The binder covered a largely acidic surface of an ankyrin repeat domain-containing protein from Streptomyces, where glutamates and aspartates on the helices adjoin loops bearing aromatic side chains. All structures and outcomes here were computed rather than measured, with binding predicted from a model's assessment of the interface.

Target sequence: MQPADSERYEMSPVHVAVETDDLAELTRLLDAGADPDEFDGYSGWTPLLHAIDREADGAVQTGKPLQAACTAVLLAYGADPERPSRDGLTPLHLAFQSRHDMAVRLIEAHTARRHAGE

Starting antibody Fv: VH: EVQLVESGGGVVQPGRSLRLSCAASGFDLRYFVMHWVRQAPGKGPEWVAVIRPAGDRTHSADSVKGRFTISRDNSFNTLYLQMNSLGPEDTAVYYCARIRRDDGGVDRGPRGHFWGQGTLVTVSS VL: QSVLTQPPSVSGAPGQRVTISCTGSSSIIGGGLSVHWYQQLPGRAPKLLIFDKNPGHSGVPDRFSGSKSGTSASLAITGLQTEDEAYYYCQSLSPNGKSVVFGGGTKVTVL

Predicted structure:
């Protein structure tokens, strides 16, 4: 049975939590076993890429200080700091392009940790 | 069935305002990034504006920045474009559209892009 | 001026192959961003034809295909038919990812 068309094109719950800056819901979903690297069928991005973009753009749009909470939570729950979008956009490239300095630091720290454990 | 129906177009004099509406059905608007795109007679499409699902982040083309405001009312499943200080260069068919940012590996089928039939705005004296 | 450059027209006889180019920059097509193609029949809204390299919907004939190389993308139509006479537009994301960009369009004429 194929899902309804609206279900095919909706953001997954993890991506909705990232989009709405709902850290409590993001954490709840990750605690419940949601995949921190699930590609969204709507955007083609990982939740980490989505978080980096939303955080940087949100700061620009509101003038408020840059936040990195969703990025940090995703990395803490095992998001791959290097996993690109299906079209090849990497988290580090996006963070640098977006001038998201905290995300750059978080990505680099988690990449180093991941390689040390290999 | 996914449908996008634009309304509010018409003939207006330069300097006037119009508000376009786009009624969405067949999907829940609150989960989608939405765009307005326009097409002047005999020309290719031109992107106008984008709005994020919650309505809290928007971007506009330089040609309309400061004059056009995209908005949404997710409770009524409707997208809007407020167009102020209209000039002849704004004459076009205006489409609301659901356009993906990236191909993302289309896993549920290639139907991620959807456009309405458009509403004509003509700016003339 | 369009950020994506397309020839204004191409033509072919029925049964022939035509290609439509879409040239951008290293920061768009050359940066790996997807290029999508729309078909616009007279009096109709543009309709997604090719999403990157894949059919944009289930009704797209196999004779339509997309490809990308360097800073250029191409739409190929093999076995050209009279109903293929339309305008074709390429589209990609802007380099900052906040907007989309379109080509100026190519009219395909069937001789």
């Amino acid at each position: 049975m194929q899902p309804a068309d609206s279900e095919r094109y909706e953001m997954s719950p993890v991506h909705v939590a990232v989009e709405t800056d709902d850290l409590a819901e993001l954490t709840r979903l990750l605690d419940a076993g949601a995949d921190p690297d699930e590609f969204d069928g709507y955007s083609g991005w990982t939740p980490l890429l989505h978080a980096i973009d939303r955080e940087a753009d949100g700061a620009v749009q509101t003038g408020k200080p840059l936040q990195a909470a969703c990025t940090a939570v995703l990395l803490a729950y095992g998001a791959d700091p290097e996993r690109p979008s299906r079209d090849g956009l990497t988290p580090l490239h996006l963070a640098f392009q977006s001038r998201h300095d905290m995300a750059v630091r978080l990505i680099e720290a988690h990449t180093a940790r991941r390689h040390a454990g290999e | 069935e996914v449908q996008l129906v634009e309304s509010g177009g018409g003939v207006v004099q330069p300097g006037r305002s119009l508000r376009l509406s786009c009624a969405a059905s067949g999907f829940d608007l609150r989960y989608f990034v939405m765009h307005w795109v326009r097409q002047a007679p005999g020309k290719g499409p031109e992107w106008v504006a984008v709005i994020r699902p919650a309505g809290d982040r928007t971007h506009s083309a330089d040609s309309v920045k400061g004059r056009f405001t995209i908005s949404r009312d997710n409770s009524f499943n409707t997208l809007y474009l407020q167009m102020n200080s209209l000039g002849p260069e704004d004459t076009a068919v205006y489409y609301c559209a659901r356009i993906r940012r990236d191909d993302g590996g289309v896993d549920r089928g290639p139907r991620g892009h959807f456009w309405g039939q458009g509403t004509l705005v003509t700016v003339s004296s | 001026q369009s950020v994506l450059t397309q020839p204004p027209s191409v033509s072919g006889a029925p049964g022939q192959r035509v290609t439509i180019s879409c040239t951008g920059s290293s920061s768009i097509i050359g940066g790996g961003l997807s290029v999508h193609w729309y078909q616009q029949l007279p009096g109709r809204a543009p309709k997604l034809l090719i999403f990157d390299k894949n059919p944009g919907h289930s009704g797209v004939p196999d004779r339509f295909s997309g490809s990308k190389s360097g800073t250029s993308a191409s739409l190929a139509i093999t076995g050209l038919q009279t109903e293929d006479e339309a305008y074709y537009y390429c589209q990609s994301l802007s380099p900052n990812g906040k907007s989309v960009v379109f080509g100026g369009g190519t009219k395909v004429t069937v001789l």

Binder residues carry H: or L: for the heavy or light chain and are numbered sequentially along each chain; target residues have no prefix. At the start, CDR-H2 faced E19, D57 and Q61, CDR-H1 lay against Y9, E10 and Y42, CDR-H3 reached across the target's loops, and CDR-L3 met D53, D57 and Q97.

The first step was H:D102→Y + H:R111→D + L:P95→I. H:D102 sat near the like charge of D87, H:R111 rested on Y9, and the L:P95 backbone hydrogen-bonded to Q97. The variant ranked higher and was kept. H:Y102 lay against S43, G44 and R86, whereas H:D111 had no stable contact and L:I95 only grazed Q97. Trading repulsion for aromatic packing was the likeliest benefit, though it was not isolated.

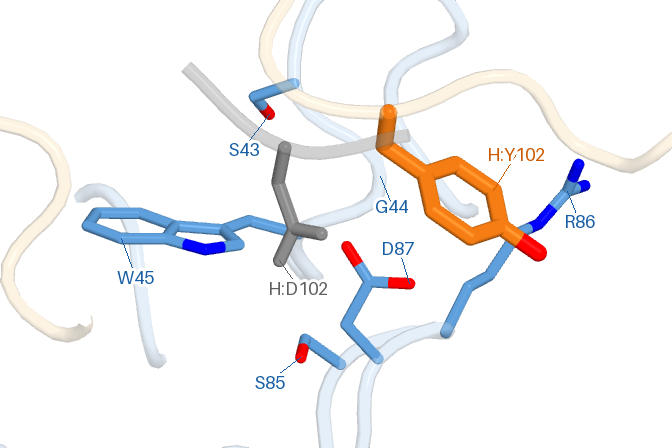
H:D102→Y beside S43, G44, R86 and D87, with the old side chain gray, the new one orange and target residues blue. Dashes in these pictures mark polar contacts in a single prediction; the text goes by what most predictions agree on, which may be fewer bonds.

Next came H:R101→K + H:G104→D in CDR-H3, where the arginine leaned on S43 and W45 and the glycine brushed R86. Predicted affinity rose, and both changes were carried forward. H:K101 packed against Y42 and formed a backbone-to-backbone hydrogen bond with it, while H:D104 scarcely reached G41. Together they may have seated the loop better on Y42.

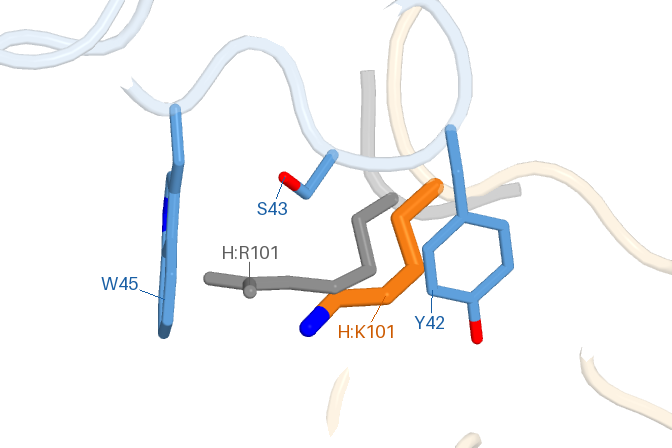
H:R101→K with Y42, S43 and W45.

The third step combined H:R57→G + H:I99→R + H:Y102→R + H:R108→I. H:R57 in CDR-H2 formed salt bridges with E19, D53 and D57; H:I99 grazed Y42, H:Y102 engaged the Y42 loop and R86, and H:R108 paired with E10. This was a far poorer predicted binder and was discarded. No reliable pose emerged, but stripping arginines from acidic partners was a plausible cause.

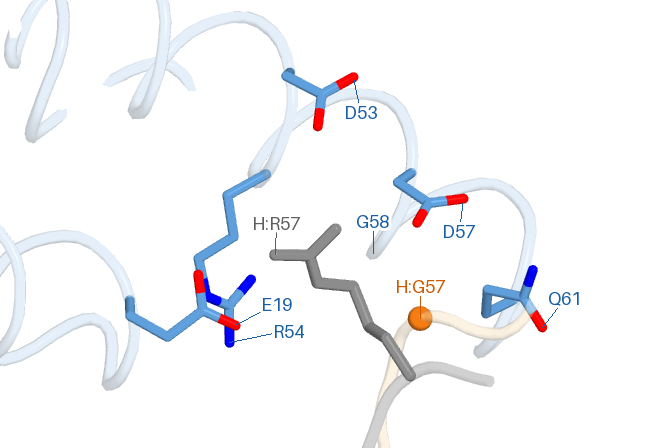
H:R57→G among E19, D53, R54 and D57.

H:R52→N + H:K101→M replaced a CDR-H2 arginine that lay along E19 in a salt bridge, and the lysine on Y42. The design ranked far lower and was dropped. H:M101 preserved the Y42 contacts and H:N52 hydrogen-bonded to E19, but neither H:N52 nor H:P53 packed against that glutamate. Asparagine may have been too short to cover it.

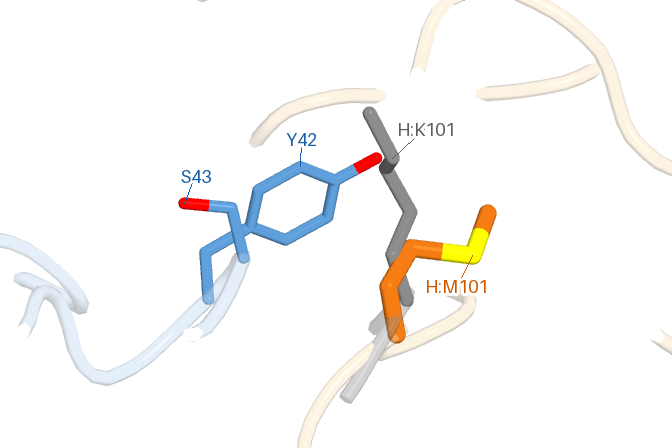
H:K101→M next to Y42 and S43.

The fifth step, H:F32→M + H:V33→A + H:K101→Q, altered a CDR-H1 ring resting on E7 and E10 and two residues against Y42. It was predicted to bind more weakly and was set aside. All three replacements made only glancing contact, and H:Y102 lost its backbone hydrogen bond with Y42, suggesting a generally looser fit.

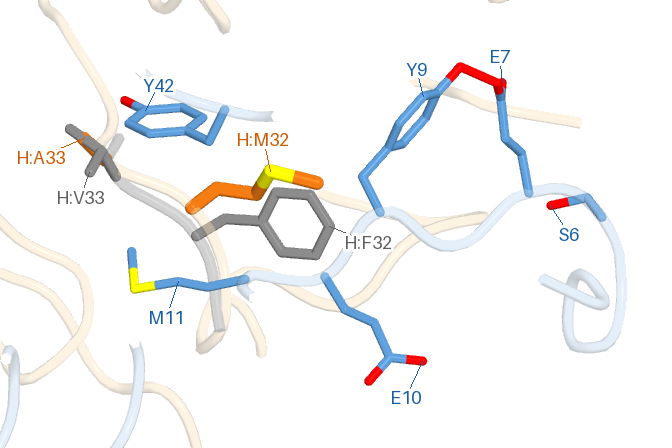
H:F32→M + H:V33→A near E7, Y9, E10 and Y42.

In H:D28→T + H:R52→Y + H:I99→D + H:R100→P, the outgoing arginines touched E19 and E10 respectively, H:I99 skimmed Y42, and H:D28 had no consistent partner. Predicted affinity was much lower, so the best design so far stood. The model could not place the variant with confidence. Proline might have distorted CDR-H3, and aspartate might have suited the acidic surface poorly.

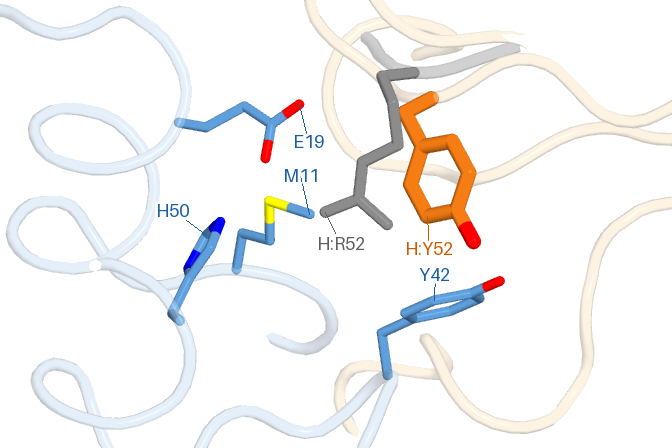
H:R52→Y laid onto the earlier design's pose, with M11, E19, Y42 and H50.

The seventh step was H:T58→N + H:I99→K. The threonine's backbone hydrogen-bonded to Q61, and the isoleucine lightly touched Y42. The pair was expected to hurt greatly and was not kept. No dependable pose remained, and such modest contacts did not explain the loss. H:I99 may have supported the shape of CDR-H3 in a way that charged residues could not.

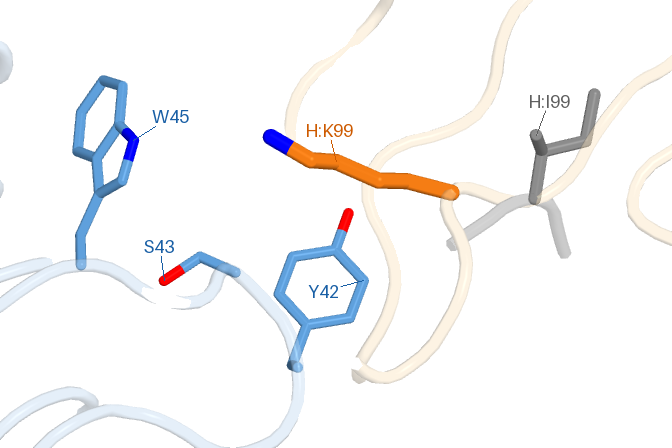
H:I99→K near Y42, S43 and W45.

H:R52→Y + H:A54→S exchanged the arginine paired with E19 and a nearby alanine that made no lasting contact. The result was predicted to bind more tightly and became the best design so far. H:Y52 lay on E19, and H:S54 on E19 and T20. The pose shifted, bringing H:Y31 against V16 and into backbone hydrogen bonds with E10 and M11. Arginine and tyrosine both covered E19 where asparagine had not, so bulk may have mattered more than charge. The sixth step's loss thus probably owed more to its other changes.

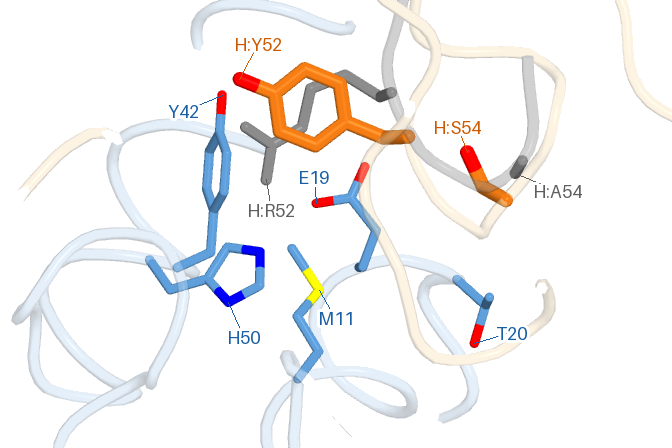
H:R52→Y + H:A54→S with M11, E19 and T20.

The ninth step made H:D107→R + H:P110→G + L:L33→D + L:N96→I. H:D107 grazed P3, and the others had no persistent contact. It gave a better predicted binder, and all four changes were retained. H:R107 hydrogen-bonded to the Y9 backbone and L:I96 nestled against W45, L94 and Q97, while H:G110 and L:D33 stayed unengaged. In a shifted pose, L:L93 and L:I95 closed on Y42, and H:K101 exchanged its packing there for a salt bridge with D87. A broader hydrophobic contact through CDR-L3 probably contributed.

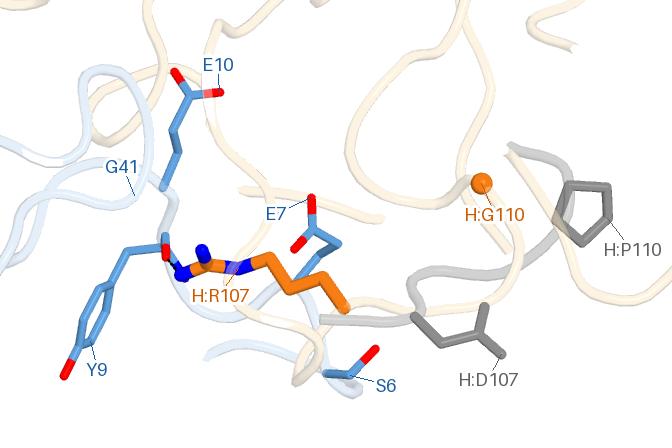
H:D107→R + H:P110→G near E7, Y9 and E10, with the old binder laid onto the new pose.

H:G26→L + H:P53→A + H:S54→K + H:Y102→E followed. H:G26 had no regular partner, H:P53 touched M11 and E19, H:S54 touched E19 and T20, and H:Y102 rested on R86. The variant ranked lower and was abandoned. H:L26 found no partner, H:A53 hardly reached E19, and H:K54 kept only T20. H:E102 put a negative charge back beside D87, and H:D56 lost a salt bridge with R54. Renewed repulsion and thinner packing on E19 were both plausible costs.

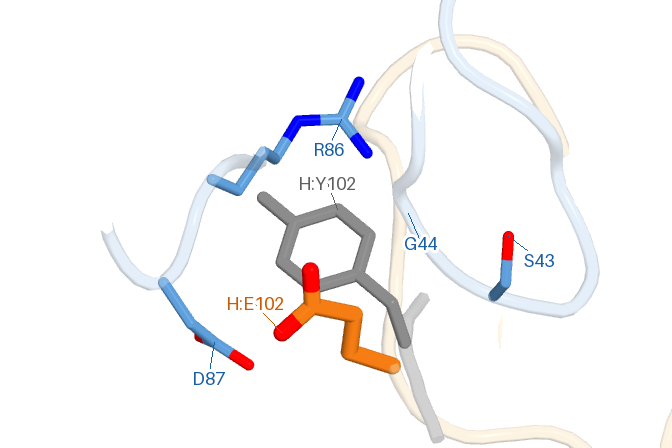
H:Y102→E beside S43, G44, R86 and D87.

The eleventh step was H:Y31→I + H:P53→L. The tyrosine packed against Y9 and V16 and shared backbone hydrogen bonds with E10 and M11; the proline sat on M11 and E19. Predicted affinity fell, and neither change was kept. H:I31 lost Y9 and the E10 hydrogen bond. H:L53 additionally reached V16, but H:S54 left E19 and T20, and H:V33 lost its backbone bond to E10. The added packing apparently did not compensate.

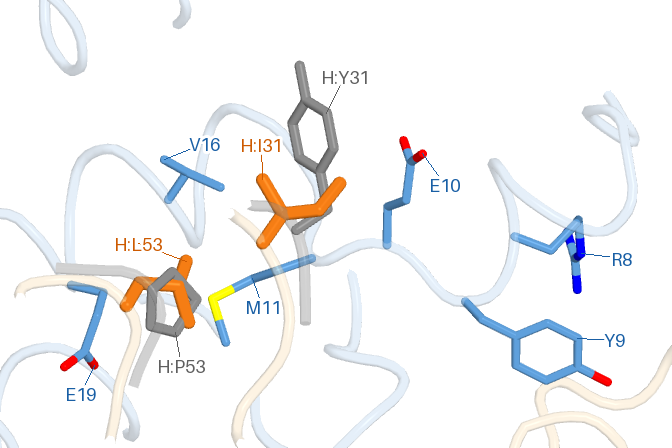
H:Y31→I + H:P53→L with Y9, E10, M11, V16 and E19.

H:Y31→R + L:K98→S replaced the same tyrosine on Y9 and V16, along with a CDR-L3 lysine that formed a salt bridge with D53 and lay against D57. The design was predicted to bind far more weakly and was rejected. H:R31 touched E10 and kept the M11 backbone bond but lost Y9 and V16, while L:S98 made no stable contact. The pose moved, and H:H35 lost a hydrogen bond to Y42. Weakening two separate anchors at once could explain the size of the loss.

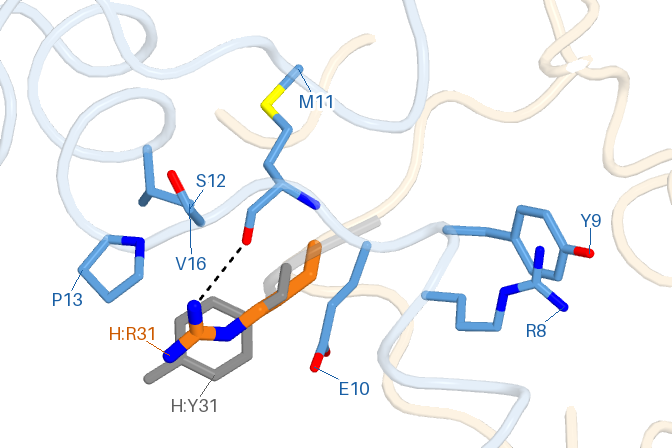
H:Y31→R among Y9, E10, M11 and V16.

The thirteenth step, H:G26→Y + H:R57→A, involved a glycine without steady contacts and the arginine bridging E19, D53 and D57. It ranked far below the best design so far, which was retained. The pose was too uncertain to interpret. Removing the positive charge from that acidic cluster was the likelier cause, although the glycine may have mattered to the shape of CDR-H1.

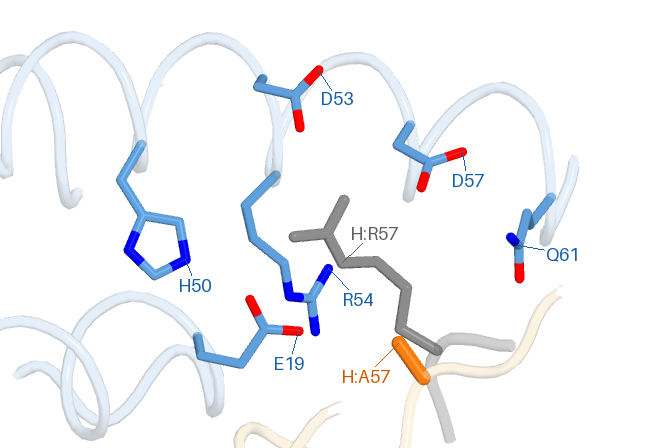
H:R57→A laid onto the earlier design's pose, with E19, D53, R54 and D57.

H:F27→D + H:R57→E + L:L93→A + L:K98→P altered that same bridging arginine, the leucine on Y42, the lysine paired with D53, and a phenylalanine with no settled target contact. It yielded a much poorer predicted binder and was not adopted. No trustworthy pose was obtained. Losing two positive charges and pointing a glutamate at the acidic cluster would be expected to turn attraction into repulsion.

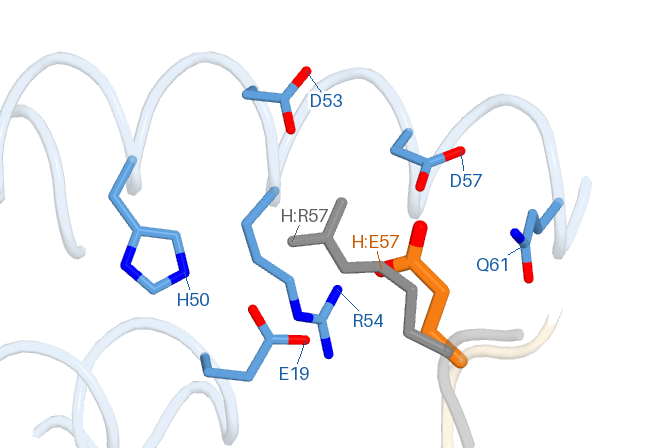
H:R57→E laid onto the earlier design's pose, with E19, D53, D57 and Q61.

The best design overall came from the ninth step and ranked far above the start. It carried H:R52→Y + H:A54→S + H:R101→K + H:D102→Y + H:G104→D + H:D107→R + H:P110→G + H:R111→D + L:L33→D + L:P95→I + L:N96→I.

Final sequence: VH: EVQLVESGGGVVQPGRSLRLSCAASGFDLRYFVMHWVRQAPGKGPEWVAVIYPSGDRTHSADSVKGRFTISRDNSFNTLYLQMNSLGPEDTAVYYCARIRKYDDGVRRGGDGHFWGQGTLVTVSS VL: QSVLTQPPSVSGAPGQRVTISCTGSSSIIGGGDSVHWYQQLPGRAPKLLIFDKNPGHSGVPDRFSGSKSGTSASLAITGLQTEDEAYYYCQSLSIIGKSVVFGGGTKVTVL

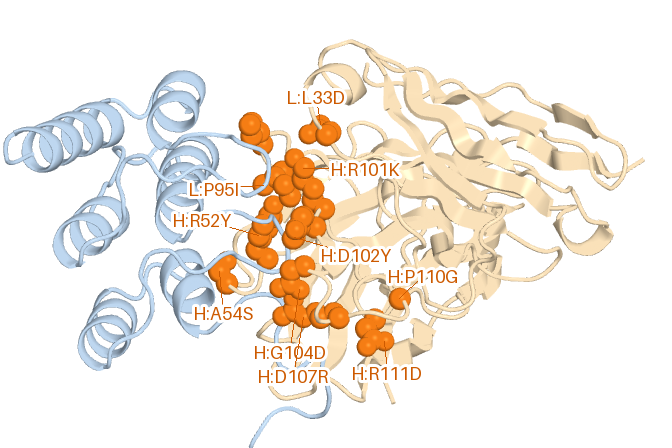
The final complex, with the target pale blue, the binder pale orange and side chains that differ from the start as orange spheres.

Because changes always came in groups, preferences at single positions remained inferences. The predictions favored positive side chains facing the target's carboxylates: H:R57 at E19, D53 and D57, L:K98 at D53, H:R98 at E7, H:R100 at E7 and E10, and H:K101 at D87. They favored aliphatic residues around Y42 and W45, supplied by H:V33, L:L93, L:I95 and L:I96. Aromatic rings suited H:Y31 and H:F32 along the target's N-terminal segment, where backbone hydrogen bonds accompanied the packing, and H:Y102 against R86. E19 was best covered by bulky H:Y52 alongside compact H:P53 and H:S54. The predictions disfavored combinations that placed an acid beside D87, removed positive charge from the acidic cluster, replaced H:Y31 or H:F32 with nonaromatic residues, or put a charged residue in place of H:I99, despite its slight contact with the target.